The target is a right-handed beta helix domain-containing protein from Pseudonocardiaceae.

Target sequence: MAQHFKDLTAVTIEDIVIDTAGDGLVLENCRDVTIARVTINTCDGDGIRLIGCTGVTIVDCAVYGYDTGSVADGTFRYRTPWPQGGIKVLASSDVTVSAVVLEHCQGLVLDTVDDVRVRGLSMTDICGVPLTLRGKGRRLDLAEIDVCNVMSGPRAVQPDRVPAERPDQCGQCGNDDQEGDRVRQCA

Starting binder: MARRRVRIRRLIITPSDDDGGFDVRITNLQMDPDLTPSDFLAFEDEDGNPVPVRPRIPTIEAAAD

Folding the sequences together gives this model.
């Protein structure tokens, strides 16, 4: 149930759960949008992606990287690292991220942004660097950031707790590489 | 498998015009001792290559120029 909104103004998106194999919620060229109490479960895309937006508030939302999957035998594996973030903000301005949880996904990526405010961001088990700033950006004021279980960098830190690999034709979230039970950054 | 943690009260980031990098001010950084900032912060150019980061407040080595 991925949703892509384009050219919207003065819209509220709230109180939904999105389960998808790709991007969860994509806003392109939108203004004055509130995203509230949205939960996204994804394995192969951005949880929330903003492209060319102005005046977007993301509040009380959560992105979970494929941790709701059925387990055929009581185990499952994360698909990490992904190149996309749990929240990716591209070429946007006047964005507020407040009271957001990112877990088992890529973290927050700010690419070519202005006037971004974060107030309360909890990131756990991020497969990659939790916070990436790319390109140019100004007036970035990020507060109350909490990162638990930092897994980024070249070291392999995932123990045998990594869930079993999904089938390579999952189409929804699977990596079909035979060493897929090794996330790129885990032992 | 220690769960390594970072907690930041406030992080202010401003692009530096001097070298294409970023000026960074961090308030109340709490970080497990096995971590470095590059383990949880990445600053990149448009192509994904690392760029210089200038800590404005927390660095004691500000005299190094």
């Amino acid at each position: 149930m991925a949703q892509h909104f384009k050219d919207l103004t003065a819209v509220t998106i709230e109180d939904i759960v999105i389960d998808t194999a790709g991007d969860g919620l994509v806003l392109e060229n939108c203004r004055d949008v509130t995203i509230a109490r949205v939960t996204i479960n994804t394995c192969d895309g951005d949880g929330i992606r903003l492209i060319g937006c102005t005046g977007v508030t993301i509040v009380d939302c959560a992105v979970y990287g494929y941790d709701t999957g059925s387990v055929a035998d009581g185990t499952f594996r994360y698909r990490t690292p992904w190149p996309q973030g749990g929240i990716k903000v591209l070429a946007s301005s006047d964005v507020t991220v407040s009271a957001v949880v990112l877990e088992h996904c890529q973290g927050l990526v700010l690419d070519t942004v202005d006037d971004v405010r974060v107030r309360g961001l909890s990131m756990t088990d991020i497969c990659g660097v939790p916070l990436t700033l790319r390109g140019k950006g100004r007036r970035l004021d990020l507060a109350e950031i909490d990162v638990c279980n930092v897994m980024s960098g070249p070291r392999a830190v995932q123990p045998d707790r990594v869930p079993a690999e999904r089938p390579d034709q999952c189409g929804q979230c699977g990596n079909d590489d035979q060493e897929g039970d090794r996330v790129r950054q885990c032992a | 498998m220690a769960r390594r943690r970072v907690r930041i009260r406030r992080l202010i980031i401003t692009p530096s015009d001097d070298d294409g990098g970023f000026d960074v001010r961090i308030t109340n950084l709490q970080m497990d001792p096995d971590l470095t900032p590059s383990d949880f912060l990445a600053f990149e150019d448009e192509d994904g290559n690392p760029v210089p980061v200038r800590p404005r407040i927390p660095t004691i080595e500000a005299a190094a120029d």

All structures and binding effects described here were computed, not measured.

The first design made R10T and L11I in the binder's first strand. Arg10 had formed a salt bridge with the target's Asp141, while Leu11 had shared backbone hydrogen bonding and side-chain contact with its Leu142. Predicted affinity came out behind the starting binder, which remained the reference. Thr10 lost the bridge, and Ile11 kept the backbone bonding but not the packing. Either loss could have been responsible.

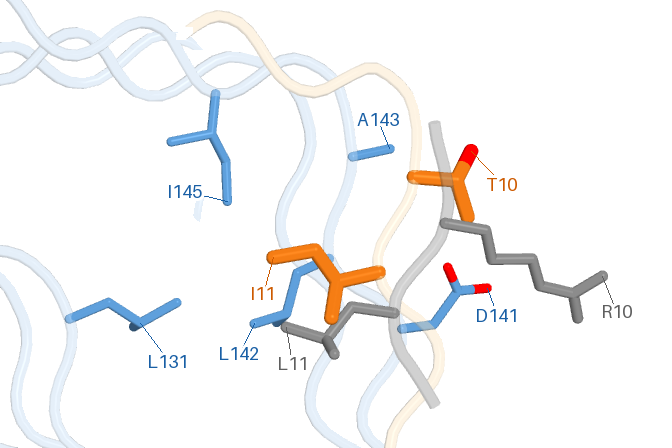
R10T and L11I near the target's Asp141 and Leu142, with old side chains gray, new ones orange and target residues blue. The close-ups each come from a single predicted structure, whose polar contacts are dashed; some don't hold up in repeat predictions, and the text doesn't count them.

Next came I12T and F43I. Ile12 had rested against the target's Asp141, and Phe43, in the binder's fourth strand, against its Leu133. Modelled binding held. Thr12 only grazed the target, but Ile43 still met Leu133, suggesting that this contact did not require an aromatic ring.

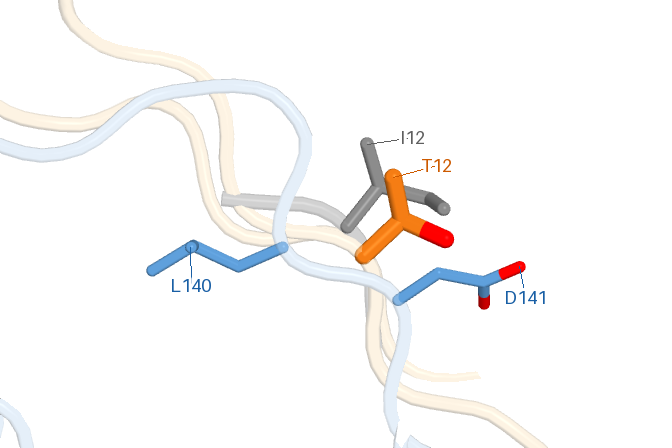
I12T beside the target's Leu140 and Asp141.

E44D and D45E exchanged neighbouring acids. Glu44 had bonded to the backbone of the target's Leu133 and Gly135 and formed a salt bridge with Arg134, while Asp45 had only brushed this region. Interaction was predicted to be disfavoured. The binder could not be placed reliably, so contacts offered no explanation, though aspartate's poor fit to beta strands may have mattered at 44.

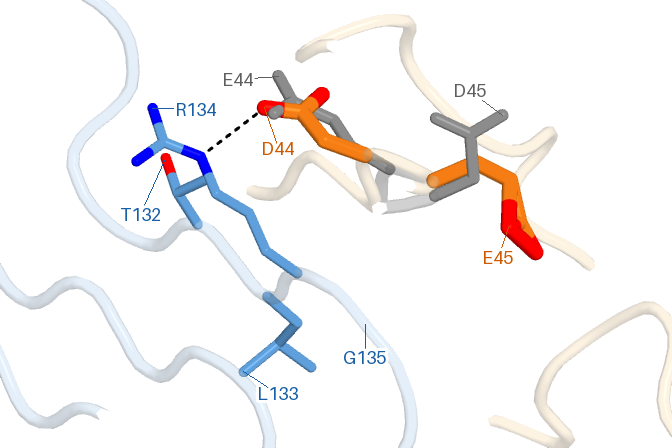
E44D and D45E near the target's Leu133, Arg134 and Gly135.

Another design paired F22Y with L35E. Phe22, in the second strand, had skimmed the target's Leu133, Gly135 and Gly137, and the loop residue Leu35 had leaned on its Val150. Computationally, this binder bound less well than the reference. Tyr22 gained packing with Leu133 and hydrogen bonds to both glycine backbones, but Glu35 made no lasting contact. Putting a charge beside a hydrophobic valine plausibly outweighed those gains.

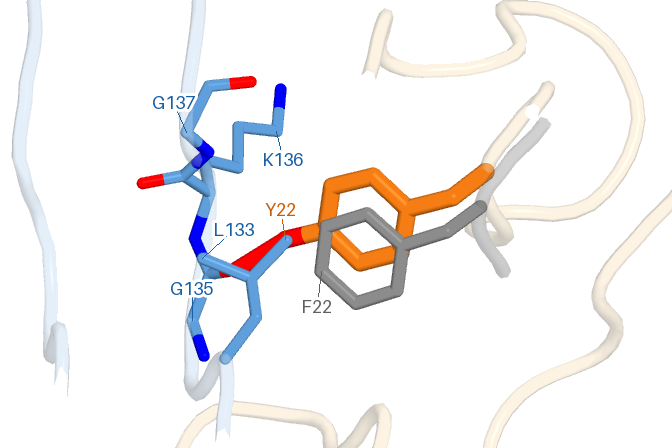
F22Y with the target's Leu133, Gly135 and Gly137.

M1I changed a terminal residue with no persistent target contact, and F43Y changed the ring against the target's Leu133. The pair gave a weaker predicted binder. Tyr43 still reached Leu133, but the binder settled differently, and its Arg4 lost contact with the target's Val150 and Arg155. The added hydroxyl may have suited this hydrophobic spot poorly, although neither edit was tested alone.

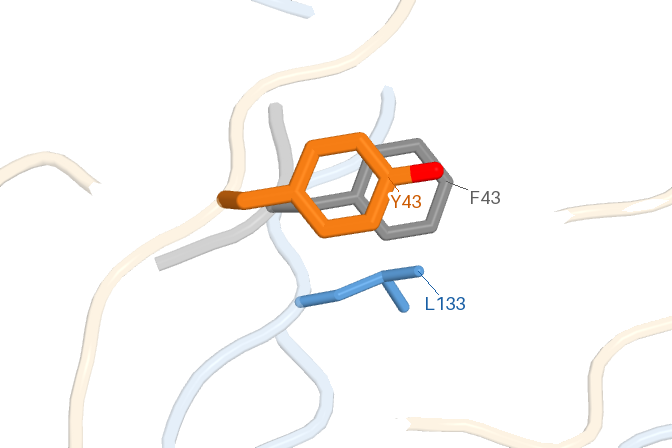
F43Y next to the target's Leu133.

M1S revisited the free terminus, alongside E46Y in a loop where Glu46 had hardly reached the target's Arg134 and Gly135. The model estimated no change in binding. Ser1 stayed unengaged, while Tyr46 lay against the target's Thr112, Gly135 and Lys136. Extra contact at this margin apparently added little.

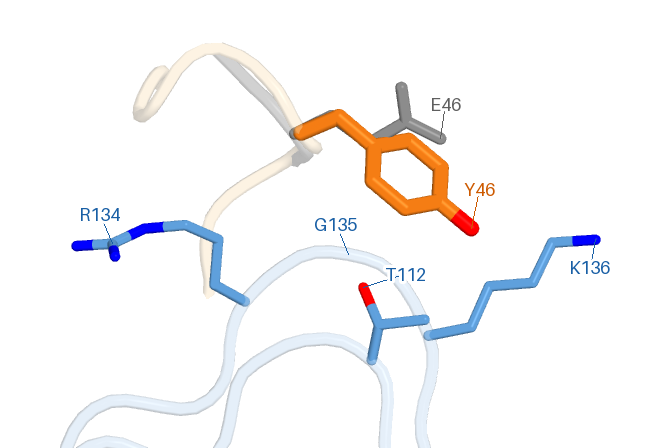
E46Y among the target's Thr112, Gly135 and Lys136.

V6Y and F40Y introduced tyrosines. Val6, in the first strand, had paired with the backbone of the target's Val147. Phe40, just before the fourth strand, had touched its Pro130 and bonded to the Leu131 backbone. Predicted affinity came out even. The binder moved and Tyr6 lost its pairing, while Tyr40 kept the Leu131 bond and reached the target's Val147 and Val150, perhaps compensating.

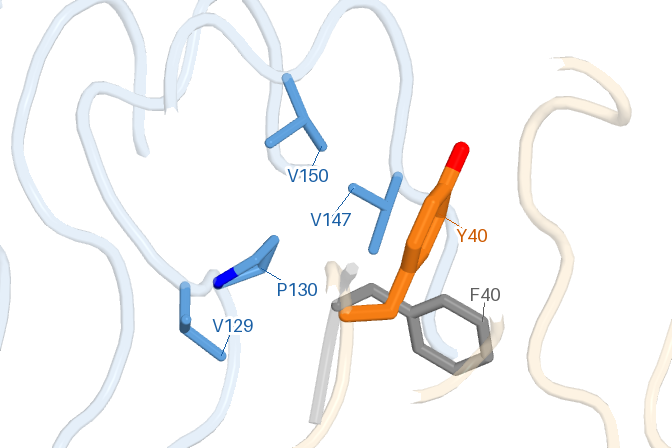
F40Y near the target's Pro130, Val147 and Val150.

F40K and L41V altered that same phenylalanine and the adjacent Leu41, which had nestled against the target's Leu131. Modelled binding worsened sharply. No dependable arrangement of the complex emerged. A charge in these hydrophobic surroundings was a plausible cause, as was the shorter reach of valine.

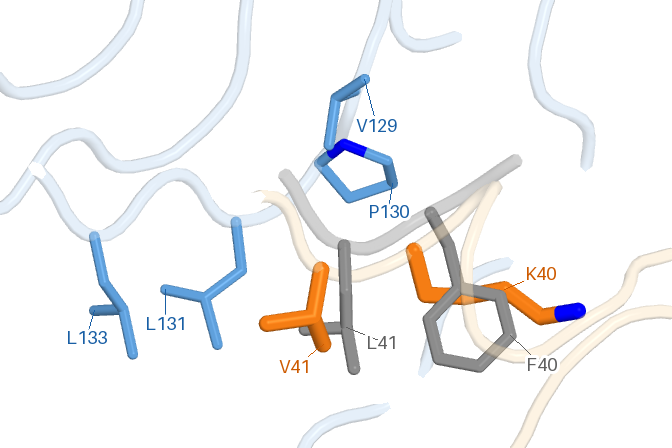
F40K and L41V by the target's Pro130 and Leu131.

R4Q and E44M each removed a charge. The loop residue Arg4 had bonded to the backbone of the target's Asn149 and Val150 while lying against the like-charged Arg155, and Glu44 had bridged to its Arg134. Interaction was predicted to be unaffected. Both replacements kept their backbone pairing, Gln4 bonded to the Arg155 backbone, and Met44 lay along Arg134. Either the salt bridge was dispensable or relief of repulsion offset its loss.

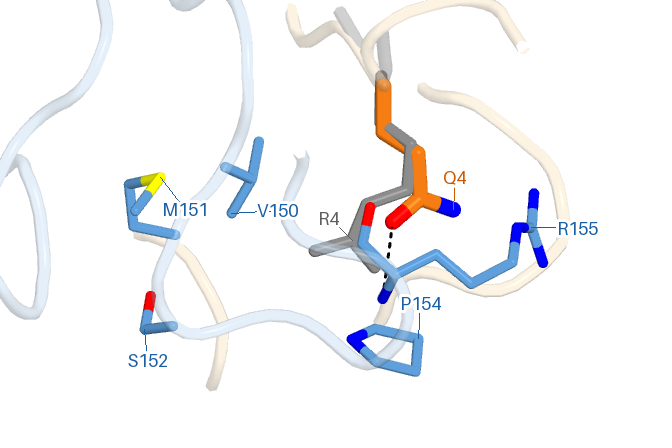
R4Q near the target's Val150 and Arg155.

F40I and E44W again replaced the binder's partners for the target's Pro130 and Arg134. In the calculations, this design bound comparably to the reference. Ile40 touched Pro130 and Val150, Trp44 rested on Arg134, and backbone pairing survived at both sites. Hydrophobic bulk seemed sufficient at 40, and the salt bridge again looked replaceable.

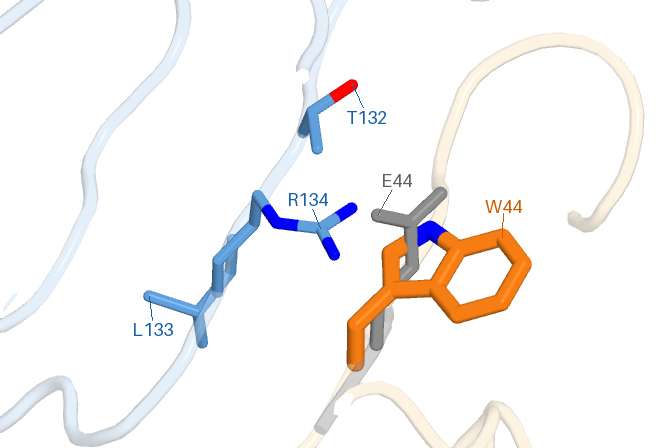
E44W beside the target's Arg134.

R4K and E44R went in together, where Arg4 had adjoined the target's Arg155 and Glu44 its Arg134. The binder ended up weaker in the prediction. Backbone pairing persisted, but Lys4 lost the side-chain bond to the target's Val150 and the Arg155 contact. Arg44 now met another arginine, so repulsion may have added to the cost.

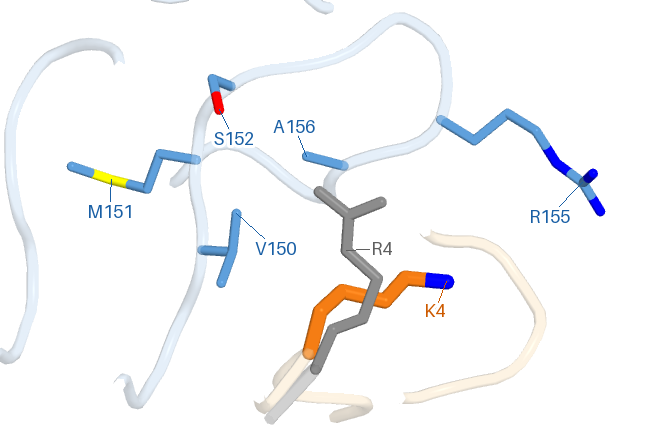
R4K with the target's Val150 and Arg155.

L11M and P15T both fell in the first strand. Leu11 had sat against the target's Leu142, and Pro15 against its Gly137 and Arg138. The model estimated a large boost in binding, and this design became the reference. Met11 preserved the Leu142 contacts. Thr15 touched the target's Lys136 and hydrogen-bonded to Gly137, as did the binder's Thr14. Proline lacks a backbone NH, so replacing it probably extended the strand pairing, though flexible methionine may also have fitted better.

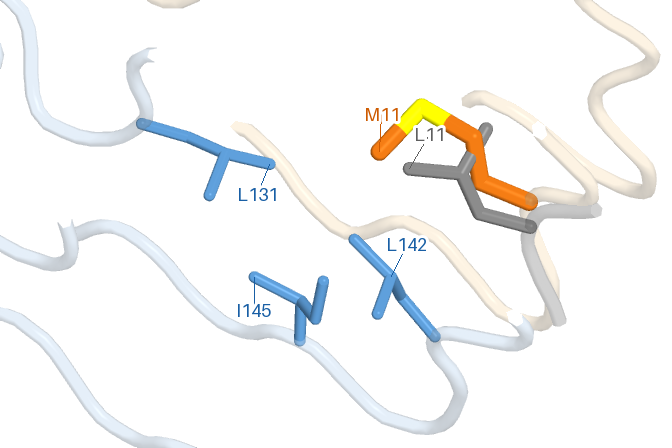
L11M among the target's Leu131, Leu142 and Ile145.

On that background came R4N and E44N. Arg4 had been bonding to the target's Asn149, Val150 and Ser152, and Glu44 still bridged to its Arg134. Predicted affinity was level with the new reference. Asn4 bonded to the backbone of the target's Asn149, Val150 and Pro154, while Asn44 kept only its backbone pairing. Neither charge appeared essential.

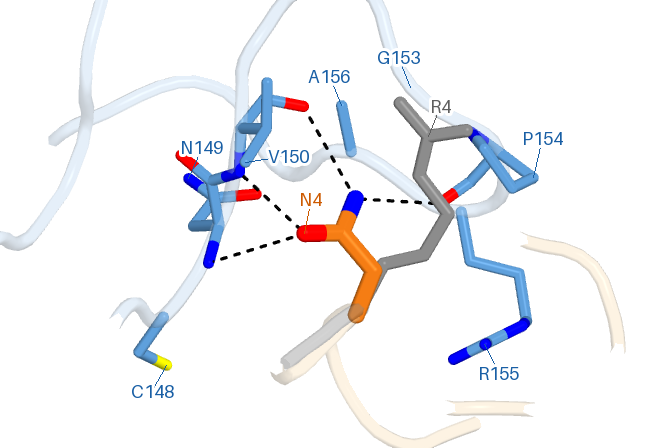
R4N near the target's Asn149, Val150 and Pro154.

I8D and A42S made both pairing strands more polar. Ile8 had bonded to the backbone of the target's Glu144 and Ile145. Ala42 had paired with its Leu131 and Leu133 and touched Val129 and Thr132. Computed binding worsened. Ser42 kept most of those contacts, but Asp8 disengaged and the binder slipped, losing backbone bonds at its positions 4 and 6. A poor strand former near the acidic Glu144 seemed the likelier cause.

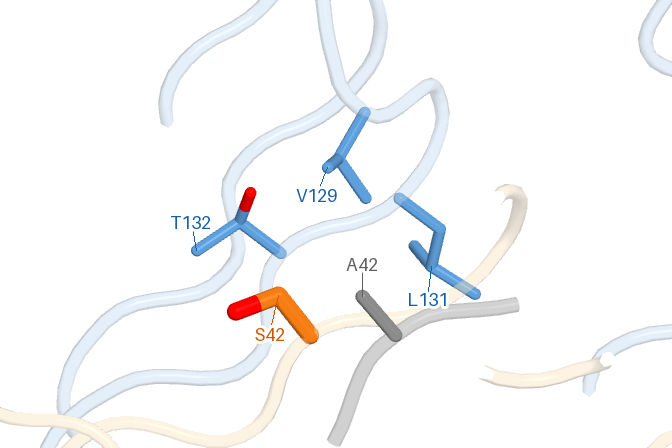
A42S with the target's Val129, Leu131 and Thr132.

R9K and D17E were both conservative. Arg9, in the first strand, had bonded to the backbone of the target's Glu144, and the loop residue Asp17 had just brushed its Arg138. Interaction was predicted to be favoured, so both edits joined the reference. Lys9 kept the same backbone bonding and Glu17 had no regular partner, leaving the gain unexplained by contacts.

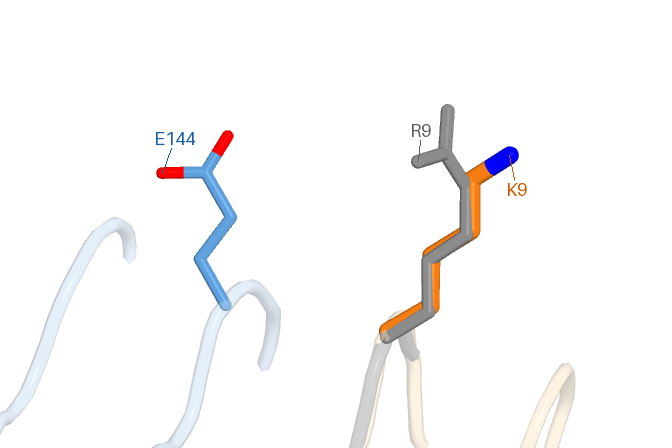
R9K beside the target's Glu144.

M11I and F43I replaced the residues lying against the target's Leu142 and Leu133, respectively. Computationally, this binder bound far less well than the reference. Ile43 maintained its contact, whereas Ile11 kept its backbone bonding but lost the packing, as it had before. Because F43I had been tolerated in an earlier pair, suspicion fell on position 11, where branching close to the backbone may have kept isoleucine from reaching Leu142.

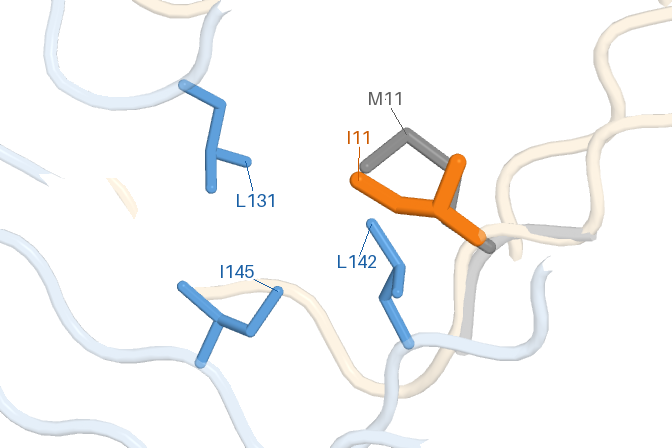
M11I near the target's Leu131, Leu142 and Ile145.

The best design overall carried R9K, L11M, P15T and D17E, and was predicted to bind far better than the starting binder.

Final binder: MARRRVRIKRMIITTSEDDGGFDVRITNLQMDPDLTPSDFLAFEDEDGNPVPVRPRIPTIEAAAD

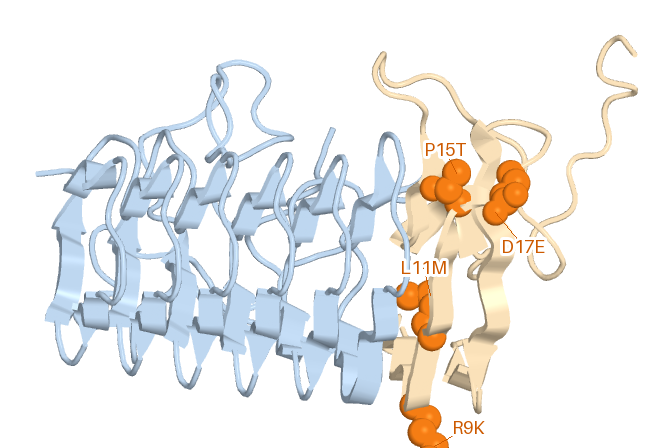
The final complex, with the target pale blue, the binder pale orange and side chains that differ from the start as orange spheres.

The predictions favoured a binder that paired backbones with two target strands. Binder positions 4 to 15 followed the stretch from the target's Val150 back to Gly137, and positions 40 to 44 followed Leu131 to Gly135. The largest gain came with methionine at 11, against the target's Leu142, together with threonine at 15, bonded to its Gly137. Lysine at 9 with glutamate at 17 added more, for unclear reasons.

Hydrophobic side chains were preferred at binder positions 35, 40, 41 and 43, facing the target's Val150, Pro130, Leu131 and Leu133, with Phe, Tyr or Ile acceptable at 40. Positions 4 and 44 tolerated several neutral residues. Although each was tested only alongside another edit, the predictions argued against isoleucine at 11, aspartate at 8, aspartate or arginine at 44, tyrosine at 43, and charged side chains at 35 or 40.